# Designing a minibinder against aq_1250

An isoleucine on a target loop, ringed by binder side chains, is the landmark of this site on the bacterial UPF0098 protein aq_1250. The design facing it is a helical minibinder of 74 residues. All structures and effects described here come from computational predictions assessed at the interface, and none is measured.

Target sequence, possibly one domain of the protein: MLGSLIVNFKLFSAGGAIMEVFSRSFKNGEEIPKVYTCDGKDISPHIGWEDVPEGTKSFVLIMDDPDAPIGTFTHWVVYDIPSQTRELLEDFPKVPEVSGIKQGINDFGRVGYGGPCPPRGHGYHRYFFKVFALSVESLGLPPGASRKDVELKMNGKILAQAHIIGLYKRD

Starting binder: QDEKEKAELKKEIKILLKKQIKRARKKKGGEKEIKKYKKLMKEAESMDLLELEPLLKGLEKLDKKSEAEEKARQ

Modelled complex:
């Protein structure tokens, strides 16, 4: 009857809720304000999430740009976010650890958030703010970890993921 | 000071792009990549530091990936 389609639909809707990621700084699919980019203060936007699966013990946030000219560019890596946390406030400190929340190295070679800075004339790039709900309290990594090491530790532990997309271009 | 730093970044970017062009010439259908890399080489001449830094970091990452793929074929 609806065998493979029903199975796929159930997997997408398993747990009765679908995690949502949102921002008070920009709307999904809309332009990221300059204050959050290299053309402004380069501070992180607000990122929040809701409808978290039962059994969630921590979160990971990864921001990246798949439209970068040489391949996906990682802008922000945040891990060991406590299970009760539902947002990162605007201008999150650019330090390796804040109240147990750890930050990794971005592709600028820095800890914490590095904002959109696409080459002039390339048009809009899509910036994905991805949030992962995990079944473990910690990845067991020190602050300043690479994205690769964070992703290796996440393997087999992801209960849900969702994202919000912001757009940015430079003329 | 910034002009010196930009010149250094542009030099390294050119080296890495030329490496990728050389690799692409050996590939079947590599013409699109070569055109893209040559365009980037020209664009880099007028980039500011905020544009040059992420481009260089991306190219370094691509070079490491390319080297690993070449070793895996051996």
């Amino acid at each position: 009857m609806l065998g493979s389609l029903i199975v796929n639909f159930k997997l997408f809707s398993a747990g009765g809720a679908i995690m949502e990621v949102f921002s008070r700084s920009f709307k999904n699919g809309e332009e990221i304000p300059k204050v959050y980019t290299c053309d402004g203060k380069d501070i992180s936007p607000h990122i929040g999430w809701e409808d978290v699966p039962e059994g969630t013990k921590s979160f990971v946030l990864i921001m990246d740009d798949p439209d970068a000219p040489i391949g996906t560019f990682t802008h922000w890596v945040v891990y060991d976010i406590p299970s009760q946390t539902r947002e990162l406030l605007e201008d999150f400190p650019k330090v390796p650890e804040v109240s147990g929340i750890k930050q990794g190295i971005n592709d600028f070679g820095r800890v914490g958030y590095g904002g959109p800075c696409p080459p002039r004339g390339h048009g809009y790039h899509r910036y994905f703010f991805k949030v992962f709900a995990l079944s473990v309290e910690s990845l067991g990594l020190p602050p300043g970890a690479s994205r690769k090491d964070v992703e290796l530790k996440m393997n087999g532990k992801i209960l849900a993921q969702a994202h919000i997309i912001g757009l940015y271009k430079r003329d | 000071q910034d002009e010196k730093e930009k010149a250094e970044l542009k030099k390294e970017i050119k080296i890495l792009l030329k490496k990728q062009i050389k690799r692409a010439r050996k590939k079947k259908g590599g013409e699109k990549e070569i055109k893209k890399y040559k365009k980037l080489m020209k664009e880099a001449e007028s980039m500011d530091l905020l544009e040059l830094e992420p481009l260089l970091k991306g190219l370094e990452k691509l070079d490491k990936k390319s080297e690993a793929e070449e070793k895996a074929r051996q």

That isoleucine is I70, initially contacted by binder Y37, L40, L55, L59 and L62. The rest of the site is mostly loops, including target F108, D107, R120 and R170, with F73 on a strand. Each candidate is made from and compared with the baseline, the best design so far.

## 1. What do L50V and G58S do?

The candidate is predicted to bind more tightly and becomes the baseline. On binder helix 3, position 50 trades contact with target C38 for C117, while serine 58 rests against target I70, which glycine only grazed. Binder E51 gains a salt bridge to target R170, and binder L40 loses I70. Serine may fill a small gap and steady the helix, but neither substitution is tested alone.

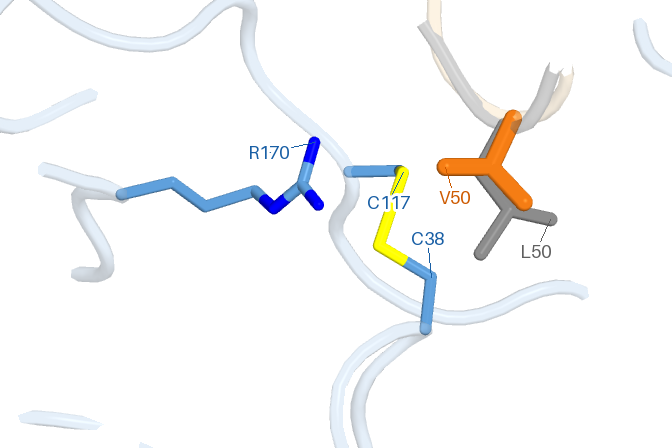
L50V near target C38, C117 and R170, with the old side chain gray, the new one orange and target residues blue. Here and below, any dashes link polar atoms that lie close in one sampled model; a bond that most other predictions lack is treated as absent in the text.

## 2. How do M47Y, D48A and P54I fare?

They rank far worse, and the baseline stays. In the binder's loop, M47 lies against target P119 and D48 forms salt bridges with R120 and R170; on helix 3, P54 meets target F73 and F108. The candidate cannot be placed reliably, so its contacts are unknown. Lost charge pairing or crowding by the larger residues could contribute.

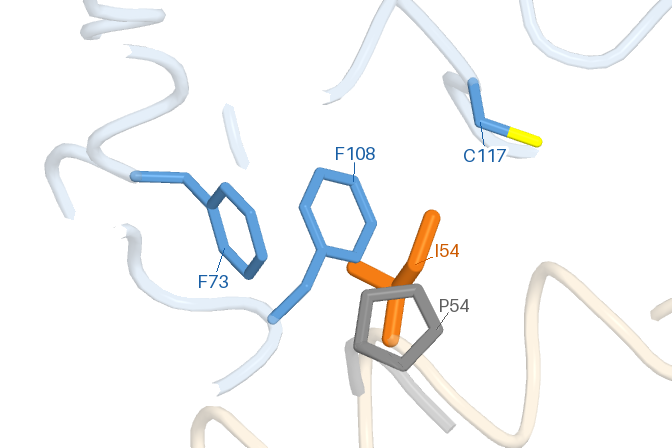
P54I beside target F73, F108 and C117.

## 3. What about K36H with E51I?

This pair scores far below the baseline and is dropped. Binder K36, on helix 2, hydrogen-bonds to the backbone of target P69. Binder E51 lies along target P119, R120 and R170, bonding to the R120 backbone and pairing with R170. No dependable complex emerges, but isoleucine cannot make those polar interactions, and histidine lacks lysine's reach.

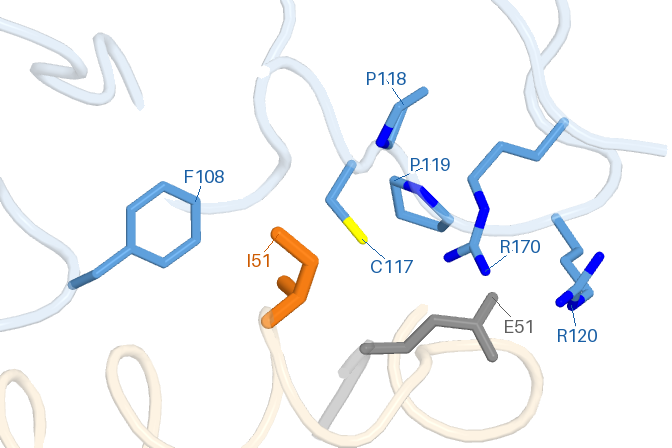
E51I near target P119, R120 and R170.

## 4. Where do L17F and V50K lead?

Together they are predicted to boost binding, and both are carried forward. On helix 1, L17 has no lasting target contact, whereas phenylalanine reaches target I70. Lysine 50 leaves target C117 to lie against C38 and hydrogen-bond to its backbone. Either gain may outweigh the accompanying loss of binder M47's contact with P119 and E51's salt bridge to R170.

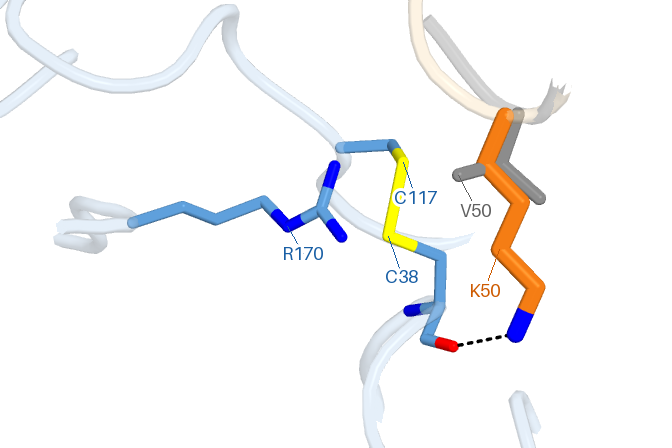
V50K beside target C38, C117 and R170.

## 5. What follows from E43M and D48Q?

Predicted binding is much weaker, so neither is kept. Binder E43, on helix 2, hydrogen-bonds to target H122, and D48 pairs with target R120 and R170. The new binding arrangement is uncertain. Removing both carboxylates plausibly leaves this basic patch poorly matched.

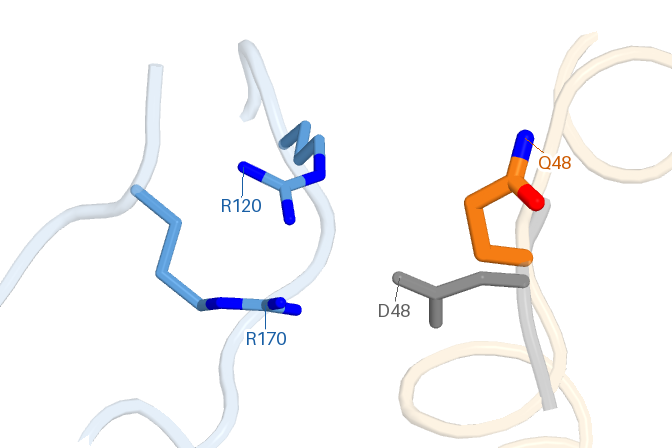
D48Q near target R120 and R170.

## 6. How do L40N, S58A and L62I compare?

The trio ranks far worse and is set aside. Binder L40, on helix 2, covers target P69, while S58 and L62 on helix 3 touch I70. Without a trustworthy model of the complex, the cause stays open. Asparagine may be too polar for the proline ring, or the other substitutions may loosen the fit around I70.

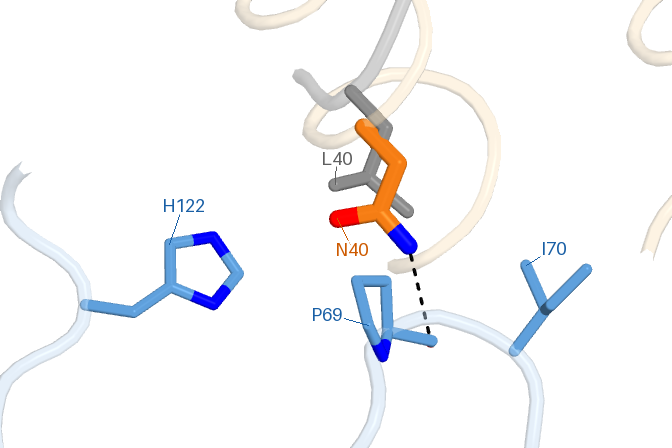
L40N beside target P69, I70 and H122.

## 7. What happens with A7Q, K22A and E45G?

This candidate scores above the baseline and replaces it. Binder positions 7 and 22 are on helix 1 and position 45 is on helix 2. None touches the target consistently before or after, so contacts do not explain the gain.

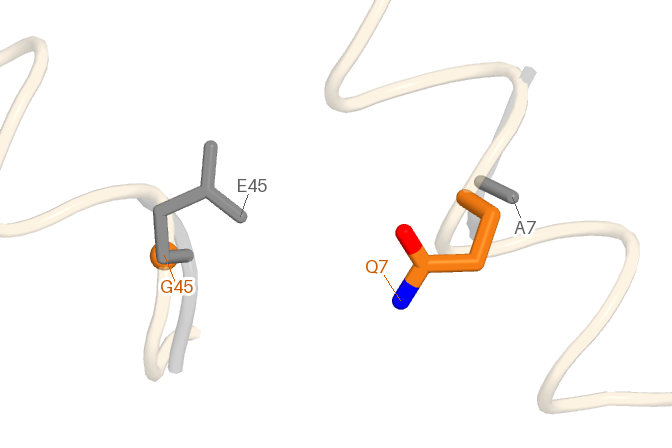
A7Q and E45G, with no target residue close enough to be drawn.

## 8. What is the effect of D2E and D48E?

Predicted binding is about the same, and the baseline stands. Binder position 2, on helix 1, stays clear of the target. The longer E48 loses aspartate's salt bridges to target R120 and R170, but binder E51 picks up R170. Binder K50 gains contact with C117 while approaching the like charge of R170. These shifts may offset one another, which suggests that the D48 bridges can be compensated.

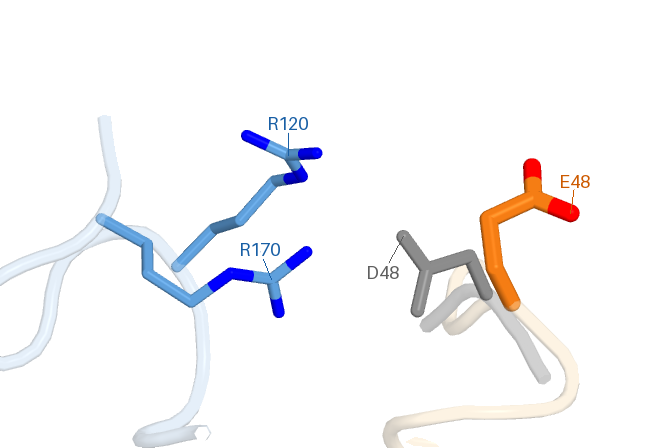
D48E near target R120 and R170.

## 9. How does F17D with K50Y perform?

It is predicted to bind far worse and is discarded. Aspartate 17 gives up phenylalanine's contact with target I70. Tyrosine 50 touches target C38 and C117 but lacks lysine's backbone hydrogen bond. Both earlier gains at these positions disappear together, so their shares cannot be separated.

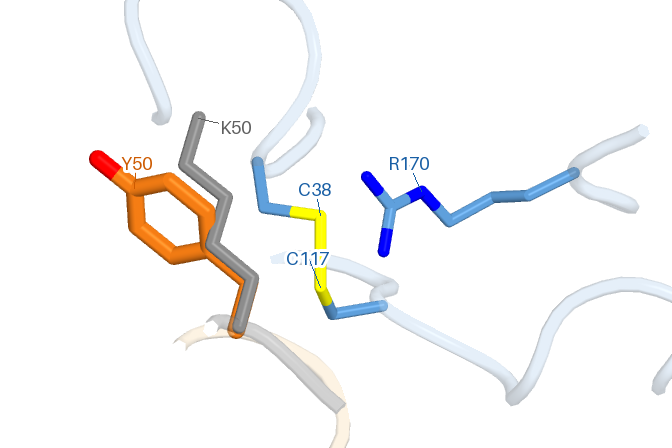
K50Y beside target C38, C117 and R170.

## 10. What comes of F17W and P54M?

The result falls far below the baseline, which is retained. Tryptophan 17 fails to hold target I70, so an aromatic ring alone seems insufficient. Methionine 54 keeps target F73 and F108 and adds C117, and binder L40 regains I70. The added contacts evidently do not make up for losing F17, the compact and rigid P54, or both.

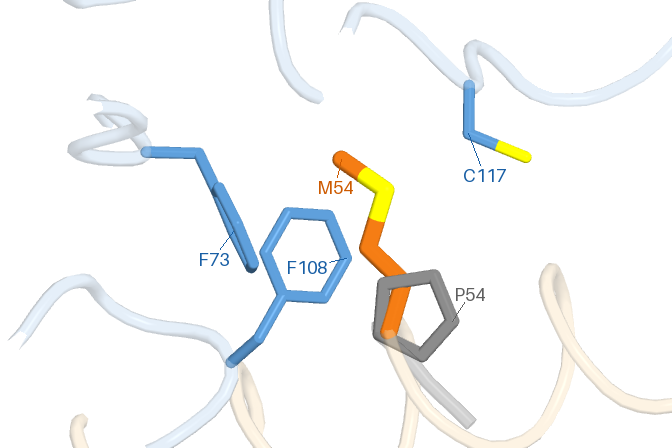
P54M beside target F73, F108 and C117.

## 11. And E51K with L55M?

These helix 3 substitutions are predicted to diminish binding sharply and are not adopted. Binder E51 rests on target P119 and R120 and bonds to the R120 backbone; L55 touches I70. The candidate's placement is unreliable. Lysine could be repelled by the nearby arginines, though methionine's flexibility may also play a part.

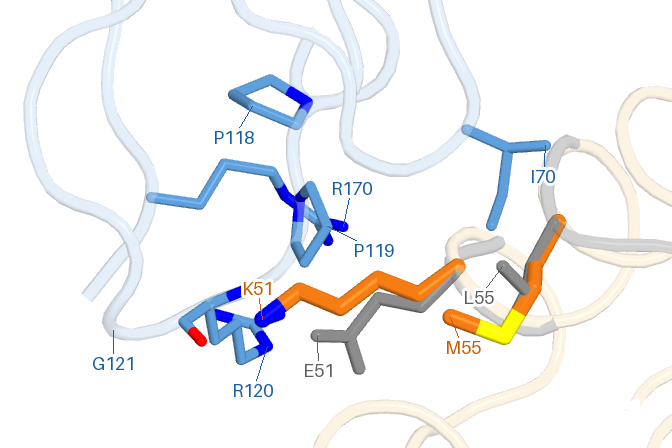
E51K and L55M, laid onto the earlier design's pose, near target I70, P119, R120 and R170.

## 12. Where do K50P and K61E rank?

They rank far worse, leaving the baseline unchanged. Proline 50 still touches target C38 but loses the hydrogen bond. Farther along helix 3, glutamate 61 abandons lysine's salt bridge to target D107, consistent with like charges repelling. Binder D48 also loses both arginines, although M47 regains P119. The lost polar interactions plausibly account for the drop.

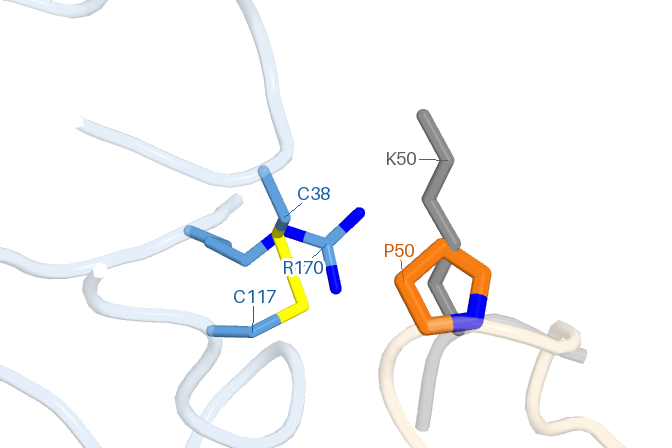
K50P beside target C38, C117 and R170.

## 13. What changes with K36E and K57L?

The pair is predicted to bind much more weakly and is left behind. Glutamate 36 loses the hydrogen bond to the target P69 backbone, probably because it cannot donate to a carbonyl as lysine does. On helix 3, leucine 57 preserves lysine's contact with target F108. That points toward position 36, although removing a positive charge near target D107 could matter too.

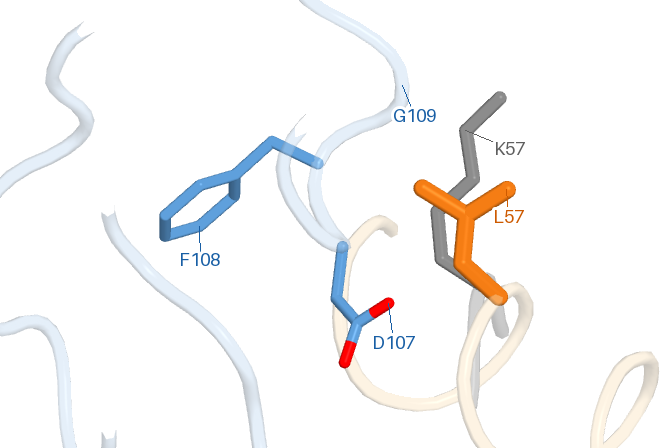
K57L near target D107 and F108.

## 14. How do K36L, S58I and L59R score?

They score far below the baseline and are not kept. Leucine cannot form binder K36's bond to the target P69 backbone, and binder S58 and L59 both border target I70. The modelled complex is too uncertain to read, but isoleucine may crowd that spot, and arginine brings charge to a hydrophobic contact.

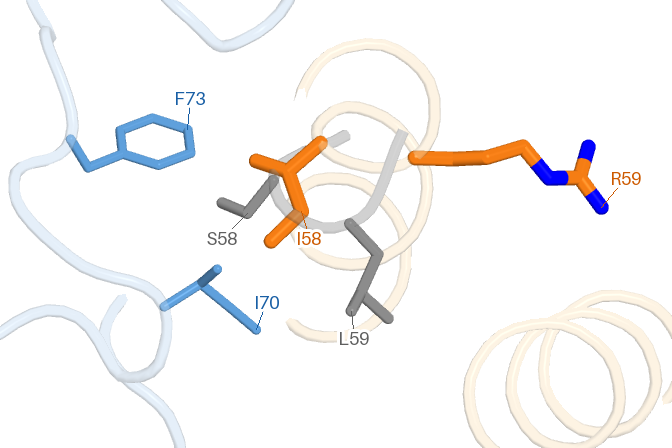
S58I and L59R beside target I70 and F73.

## 15. What results from E43Y, D48N and S58P?

The candidate ranks far worse, and the baseline holds. The substitutions replace the binder's partners for target H122, the arginine pair and I70, respectively, and no reliable docking results. Two negative charges vanish, and proline within helix 3 could distort the surface facing I70.

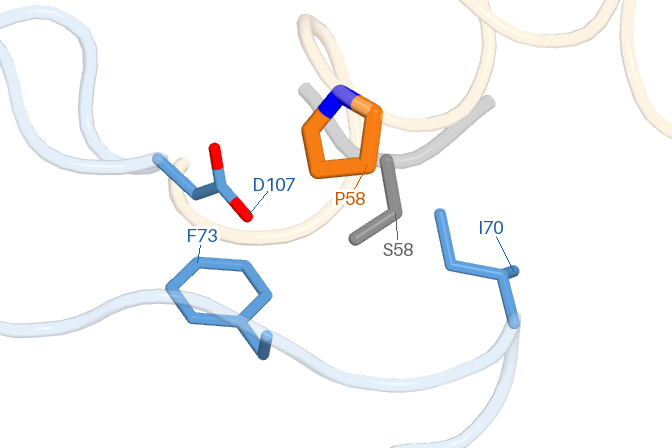
S58P near target I70, F73 and D107.

## Which design comes out on top?

Candidate 7 is the overall best, carrying A7Q, L17F, K22A, E45G, L50K and G58S. It is predicted to bind far better than the starting design, with a confidently modelled interface.

Final binder: QDEKEKQELKKEIKILFKKQIARARKKKGGEKEIKKYKKLMKEAGSMDLKELEPLLKSLEKLDKKSEAEEKARQ

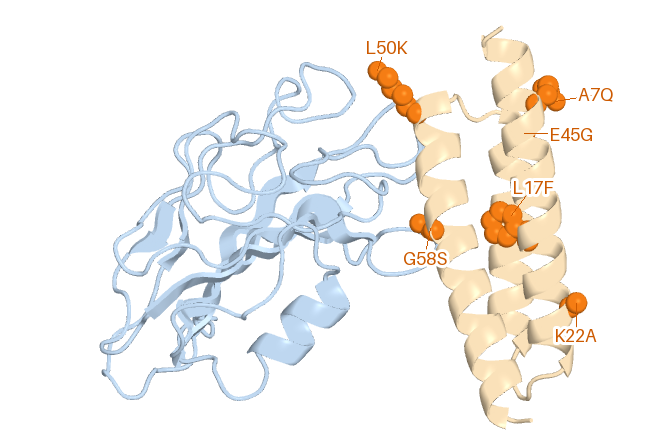
The final complex, with the target pale blue, the binder pale orange and side chains that differ from the start as orange spheres.

## What does this target want from a binder?

The predictions favor a snug, mostly hydrophobic enclosure of target I70, formed by binder F17, Y37, L55, L59 and L62 with a small serine at 58. Binder L40 covers target P69, while compact P54 meets F73 and F108, and K57 also rests on F108.

Around this core, they favor binder lysines at 36 and 50 for the backbones of target P69 and C38, and at 61 for target D107. Acidic binder residues at 43, 48 and 51 suit the patch around target H122, R120 and R170, though D48's particular salt bridges appear replaceable.

The changes to avoid, on these predictions, are reversing or removing those charges, adding charge or excess bulk around I70, and trading backbone hydrogen bonds for extra packing. Because every candidate combines substitutions, each single-position preference remains an inference.